# Side-chain changes in a minibinder against GreA

A lone glutamate is the only acidic residue in a mostly helical site on the transcription elongation factor GreA from Pseudomonadota. The site also holds two arginines, several amide side chains, a tyrosine, a methionine and a spread of aliphatic residues. The design facing it is a helical minibinder of 88 residues.

Target sequence: MNTLPMTSAGYIALQQELKDRLHVKRPDIVARLQQAMRDDVNLTENSDYQAAVADQAANENRIAELEDKLTRAEVIDLSKLSGDVVRFGATVTVLDEDSHVKRTWQIVGEPEADARCGRISVSSPTARAFMGKSRGDSVEVHAPAGVRSYTIKNVEWPDALRSA

Starting binder sequence: MSKNLVLERHREEASTAKSKLVAEILFIMLRVFPPKEEVTGEVADRYFERLMGMSDEELKEIMKKLTTLDSNEKIYEYVDEVLKILSQ

All structures here are computed predictions, and each outcome is a scoring of the modelled interface, with nothing measured. Each variant is made from, and compared with, the best design so far, called the template.

## V32->I and T67->Y

The changes V32->I and T67->Y together give a large predicted loss. In the template, V32 on binder helix 2 rests against target L33, Q34 and M37 and makes a backbone hydrogen bond to Q34, while T67 on helix 4 meets target V41. The variant cannot be placed reliably on the target. Both side chains grow, so crowding is plausible, but neither can be singled out.

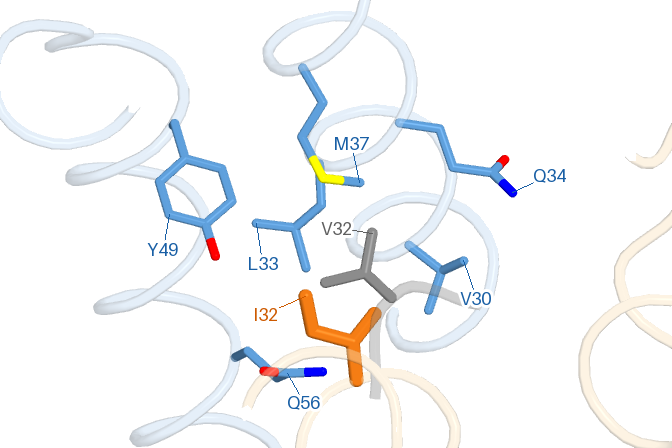
V32->I near target L33, Q34 and M37, with the old side chain in gray, the new one in orange and target residues in blue. Only one of the repeated predictions is pictured each time, with dashes for its possible hydrogen bonds; only those that persist from model to model count as bonds in the text.

## I28->F and D70->Q

With I28->F and D70->Q, predicted affinity falls sharply. Binder I28, on helix 2, normally lies against target M37, and the loop residue D70 has a backbone hydrogen bond to target R38. No trustworthy arrangement of the complex emerges. A rigid phenyl ring may fit poorly beside the methionine, although the change in the loop could also contribute.

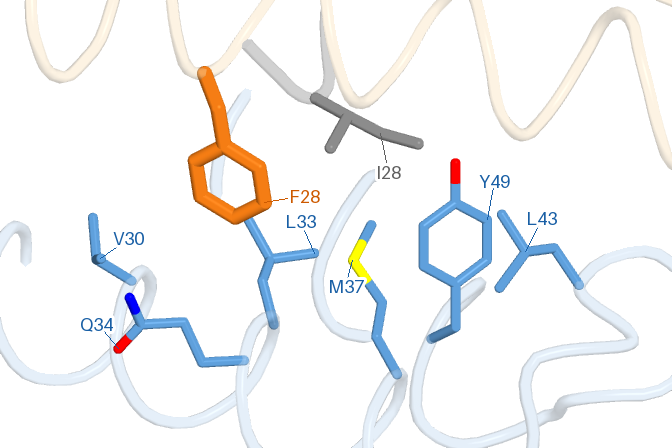
I28->F, shown with target residues including L33, M37, L43 and Y49.

## E24->Q and Y76->W

The variant carrying E24->Q and Y76->W is far inferior by the score. Both original residues make hydrogen bonds, E24 from helix 2 to target Y49 and Y76 from helix 5 to target Q34. Glutamine removes the charge from a good acceptor, and tryptophan replaces a phenol with a larger ring system that has no hydroxyl. Either could disturb its bond, but the modelled complex is too uncertain to show this.

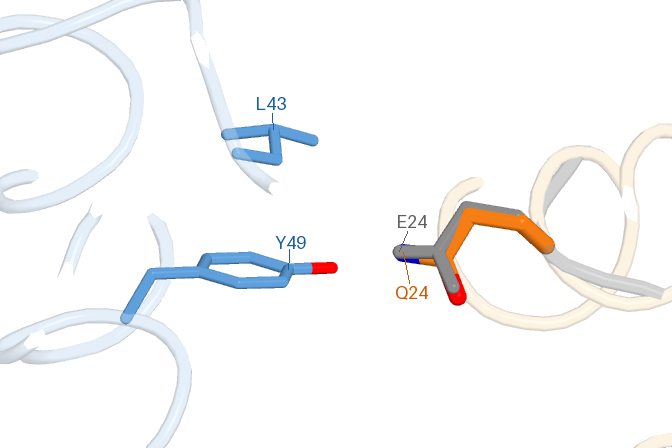
E24->Q beside target L43 and Y49, with the variant laid onto the template's pose.

## E8->L and I28->L

Combining E8->L with I28->L brings a large predicted loss. Binder E8, on helix 1, only grazes target A57, whereas binder I28 sits against target M37. The prediction does not settle on a binding position for the variant. Leucine has the volume of isoleucine but branches farther out, so shape may matter at position 28, though that effect cannot be separated from the change at position 8.

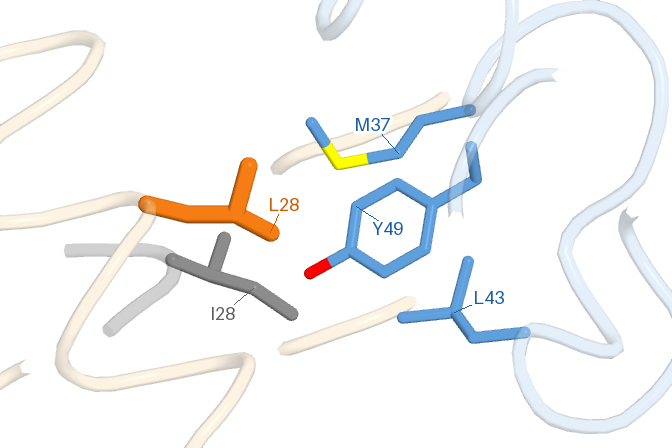
I28->L next to target M37, L43 and Y49.

## F27->W and F33->N

Predicted affinity falls steeply with F27->W and F33->N. In the template, F27 on helix 2 contacts target Y49 and V53, and the binder's loop residue F33 covers target Q34 and M37. The new contacts cannot be read with confidence. One change enlarges an interface ring and the other trades a ring for a small polar amide, so both could spoil nonpolar packing.

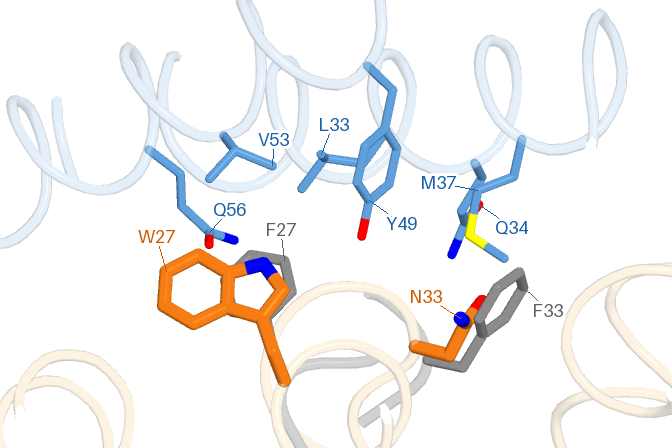
F27->W and F33->N near target Q34, M37, Y49 and V53, with the variant superposed on the template's pose.

## E8->I

On its own, E8->I is much inferior by the score. The binder's glutamate makes only a glancing contact with target A57, yet the isoleucine variant has no dependable placement. So light a contact does not explain a loss this large.

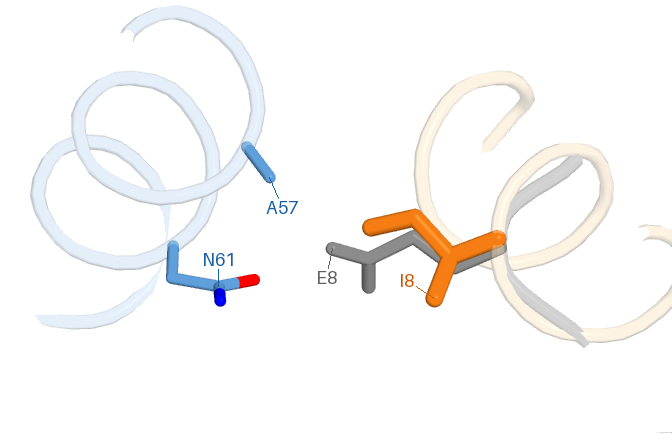
E8->I near target A57 and N61, with the variant overlaid on the template's pose.

## N4->K and T67->M

The pair N4->K and T67->M produces a large predicted loss. Binder N4, on helix 1, lies against target E60, and binder T67 against target V41. Lysine might be expected to suit a glutamate, and methionine a valine, but the model finds no convincing way to dock the variant. Matching chemistry evidently does not ensure a fit, and the cause remains unresolved.

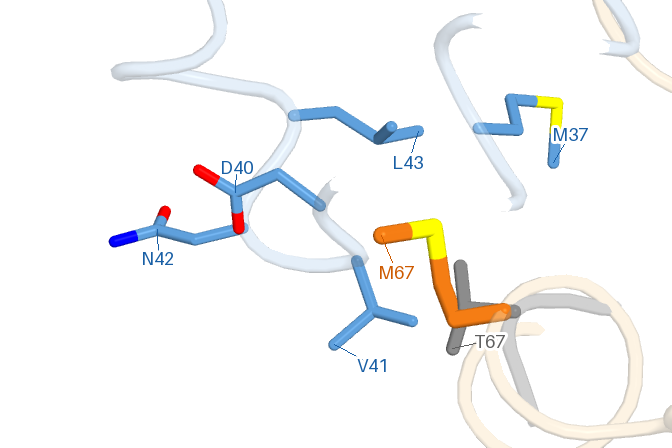
T67->M near target M37, V41 and L43, with the variant laid onto the template's pose.

## N4->H

With N4->H alone, predicted affinity rises. Where asparagine touches only target E60, histidine keeps that contact, adds one with target A57 and forms a hydrogen bond to target N61. Elsewhere, binder V32 loses its contact with target M37. The imidazole offers both a flat surface and polar nitrogens, which probably suits this partly polar stretch of helix. This variant becomes the template.

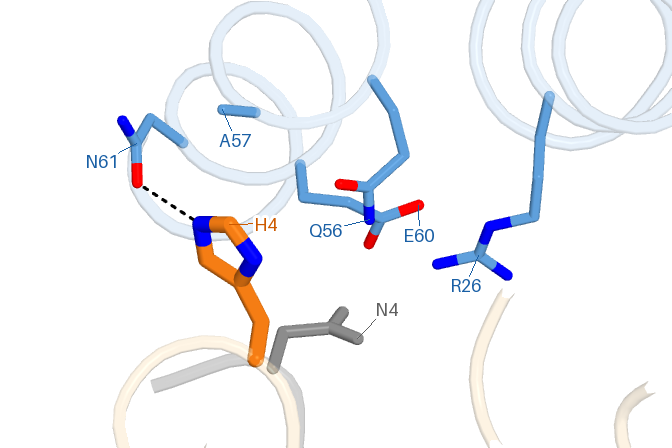
N4->H with target residues including A57, E60 and N61.

## F27->I and I28->V

The variant with F27->I and I28->V is far inferior by the score. In the current template, binder F27 lies against target V53 and Q56, whereas isoleucine merely brushes target Y49. Valine at position 28 still reaches target M37. Binder H4 loses its hydrogen bond to target N61, and binder R31 no longer packs against target E60 or sits close to target R26, while binder N72 gains a hydrogen bond to target R38. The missing ring is the likeliest cause, though both side chains shrink.

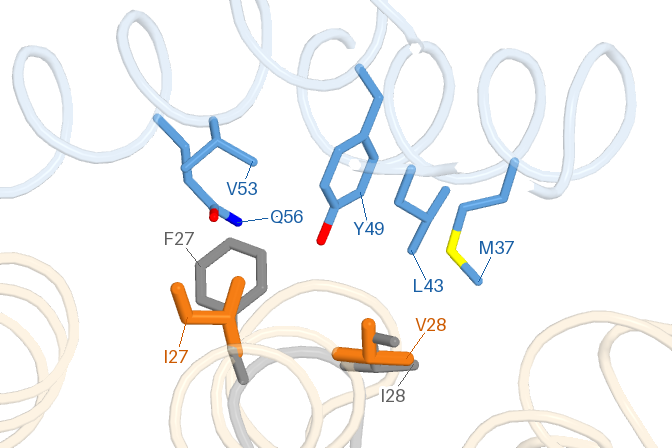
F27->I and I28->V facing target M37, Y49, V53 and Q56.

## E8->H and R31->Y

Together, E8->H and R31->Y give a predicted gain. Binder R31, on helix 2, forms a salt bridge with target E60 but also sits near the positive charge of target R26. Tyrosine hydrogen-bonds to E60 and contacts target R26, V30, L33, Q56 and E60. It plausibly removes a repulsion and covers more surface while keeping a polar link to the glutamate.

Binder H8 lightly touches target A57 and N61, where E8 has no steady contact. Binder H4 gains target R26 but loses its bond to N61, and binder T67 gains target L43. The contacts point to the tyrosine, although this comparison does not isolate it. Both changes join H4 in the template.

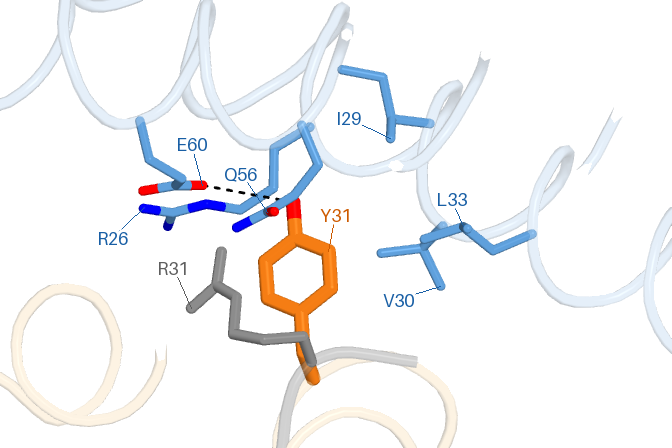
R31->Y among target R26, V30, L33, Q56 and E60.

## H8->W and V32->N

A large predicted loss follows H8->W and V32->N. Binder H8 is at the margin of the interface, while binder V32 contacts target L33 and Q34 and makes the backbone bond to Q34. The variant's position on the target is uncertain. Asparagine may be too polar for a place beside leucine, or tryptophan too bulky at position 8.

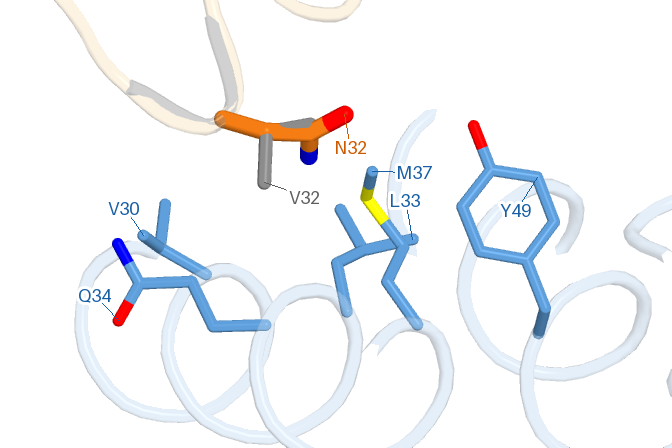
V32->N near target L33, Q34 and M37, with the variant superposed on the template's pose.

## E24->I and L66->M

With E24->I and L66->M, predicted affinity falls a long way. Isoleucine gives up the hydrogen bond to target Y49 and rests on target V53 instead. On binder helix 4, M66 skims target M37 just as leucine does. The binder shifts: its H4 leaves target R26 and E60 to bond with target E67, and its F27 loses target V53. New contacts from binder H8 to target N61 and from binder R11 to target A57 do not compensate. The bond to Y49 may help hold the binder in register.

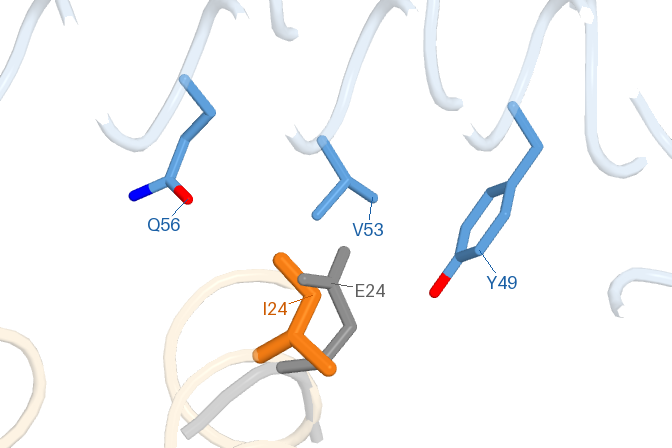
E24->I near target Y49, V53 and Q56, with the old binder laid onto the new pose.

## E24->V

The single change E24->V is far inferior by the score. Valine's side chain cannot accept the hydrogen bond from target Y49, and no reliable complex is predicted. This isolates position 24 and, together with the glutamine and isoleucine variants, suggests that the tyrosine hydroxyl prefers a charged acceptor.

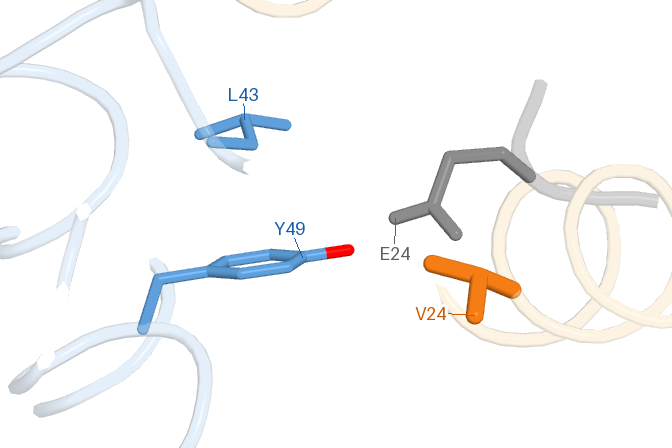
E24->V beside target L43 and Y49.

## H4->N and T67->K

The changes H4->N and T67->K leave predicted affinity about level. Binder H4 contacts target R26 and E60, whereas asparagine touches only E60 and hydrogen-bonds to it. Lysine keeps threonine's contacts with target V41 and L43 and adds a bond to the V41 backbone. Binder L5 gains target E60 and N61, but binder Y31 loses its bond to E60. The gains and losses may offset each other, and the template stays as it is.

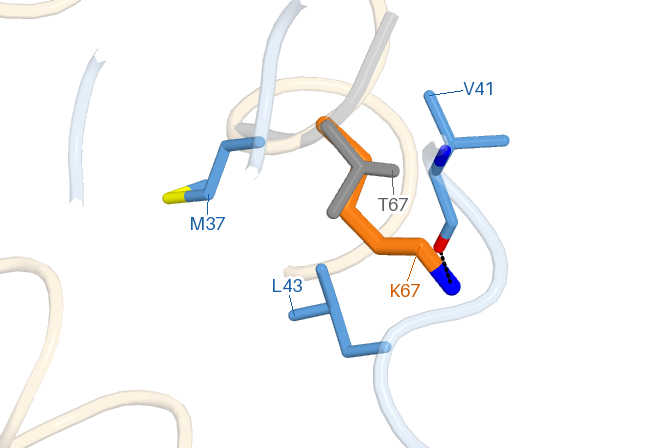
T67->K with target M37, V41 and L43.

## H4->N and H8->I

The variant combining H4->N and H8->I is superior by the score. Binder N4 again hydrogen-bonds to target E60. Isoleucine settles against target A57 and E60, where H8 only skims A57 and N61, and binder Y31 loses its contact with target R26. Both changes are carried forward.

A nonpolar side chain plausibly suits the small alanine, but context matters. This variant differs from the earlier E8->I variant, a large predicted loss, only in having Y31 in place of R31. The combination of N4 and I8 therefore appears to depend on what occupies binder position 31.

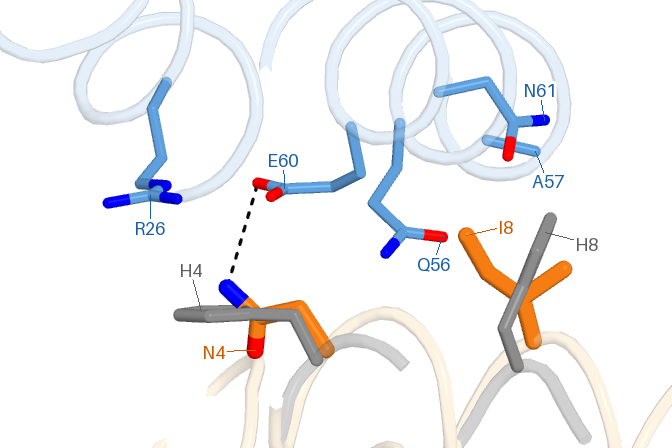
H4->N and H8->I opposite target R26, A57, E60 and N61.

## A17->E and T67->V

With A17->E and T67->V, the score is essentially unchanged. Position 17, on binder helix 2, has no persistent target contact as either residue. Valine is close to threonine in shape and keeps the contacts with target V41 and L43, which suggests that the hydroxyl at position 67 contributes little. Neither change is kept.

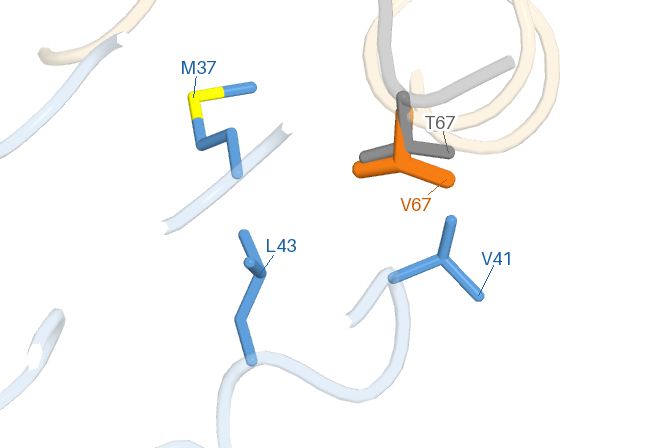
T67->V against target M37, V41 and L43.

## I8->K and R11->L

Predicted affinity falls markedly with I8->K and R11->L, both on helix 1. Lysine keeps the contact with target A57 but meets target N61 in place of E60. Leucine hardly reaches target V53, on which the longer arginine rests. Binder Y31 also loses both its hydrogen bond and its packing with target E60. Reduced contact around that glutamate may account for the loss, though either change could be responsible.

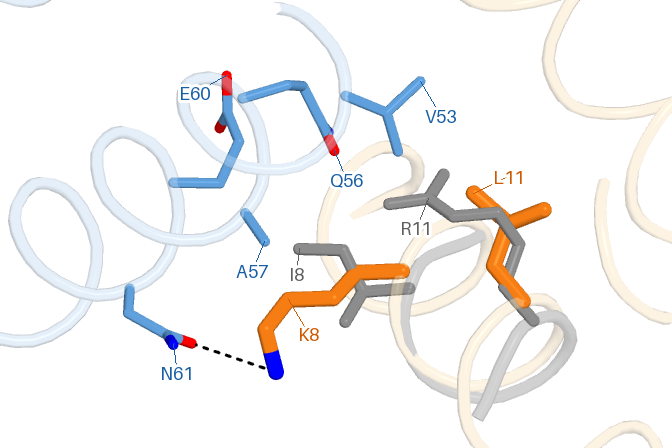
I8->K and R11->L along target V53, A57, E60 and N61.

## Y31->Q and S71->Q

The changes Y31->Q and S71->Q give a large predicted loss. Binder Y31 spans target V30, L33, Q56 and E60 and bonds to E60, whereas glutamine retains only Q56. In a binder loop, position 71 just grazes target R38 as either residue, and the adjacent binder N72 loses its hydrogen bond to target Q34. Removing the ring is the more likely cause, though the loop change may share in it.

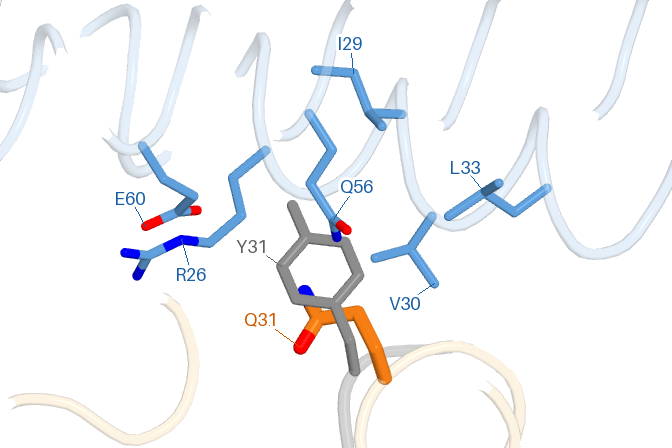
Y31->Q with target residues including V30, L33, Q56 and E60.

## The resulting design

The best design overall is the variant made by H4->N and H8->I. It is far superior to the start by the score, and its interface is predicted with confidence. Because position 4 returns to asparagine, its net changes are E8->I and R31->Y.

Final binder sequence: MSKNLVLIRHREEASTAKSKLVAEILFIMLYVFPPKEEVTGEVADRYFERLMGMSDEELKEIMKKLTTLDSNEKIYEYVDEVLKILSQ

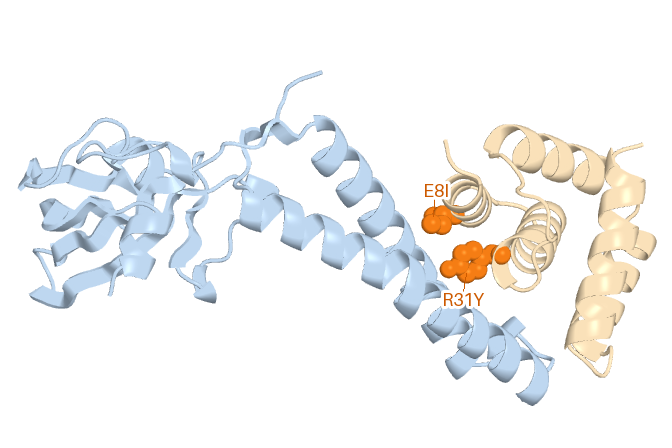
The whole final complex, with the target in pale blue, the binder in pale orange and the side chains that differ from the start as orange spheres.

## What the target wants from a binder

The predictions favor surrounding target E60 with neutral side chains. A tyrosine at binder position 31 bonds to it while covering target V30, L33 and Q56. With that tyrosine present, a compact hydrogen-bonding residue at position 4 and an isoleucine at position 8, over target A57, are favored alongside it.

Along binder helix 2, the predictions favor a glutamate at 24 for target Y49, a phenylalanine at 27 for target L33, V53 and Q56, an isoleucine at 28 for target M37 and a valine at 32 for target L33 and Q34. Binder F33 covers target Q34 and M37, binder N72 and Y76 hydrogen-bond to Q34, and N72 also bonds to target R38. Binder L5 and R11 add contacts with target A64 and V53, respectively. Binder position 67, beside target V41 and L43, appears more tolerant, since variants with valine or lysine score about as well as those with threonine.

The predictions argue against an aliphatic residue at position 24, and against isoleucine at 8 while arginine remains at 31. Variants that resize or reshape the nonpolar residues at 27, 28 and 32, or put amides at 31, 32 or 33, are also disfavored, although that evidence comes from paired changes.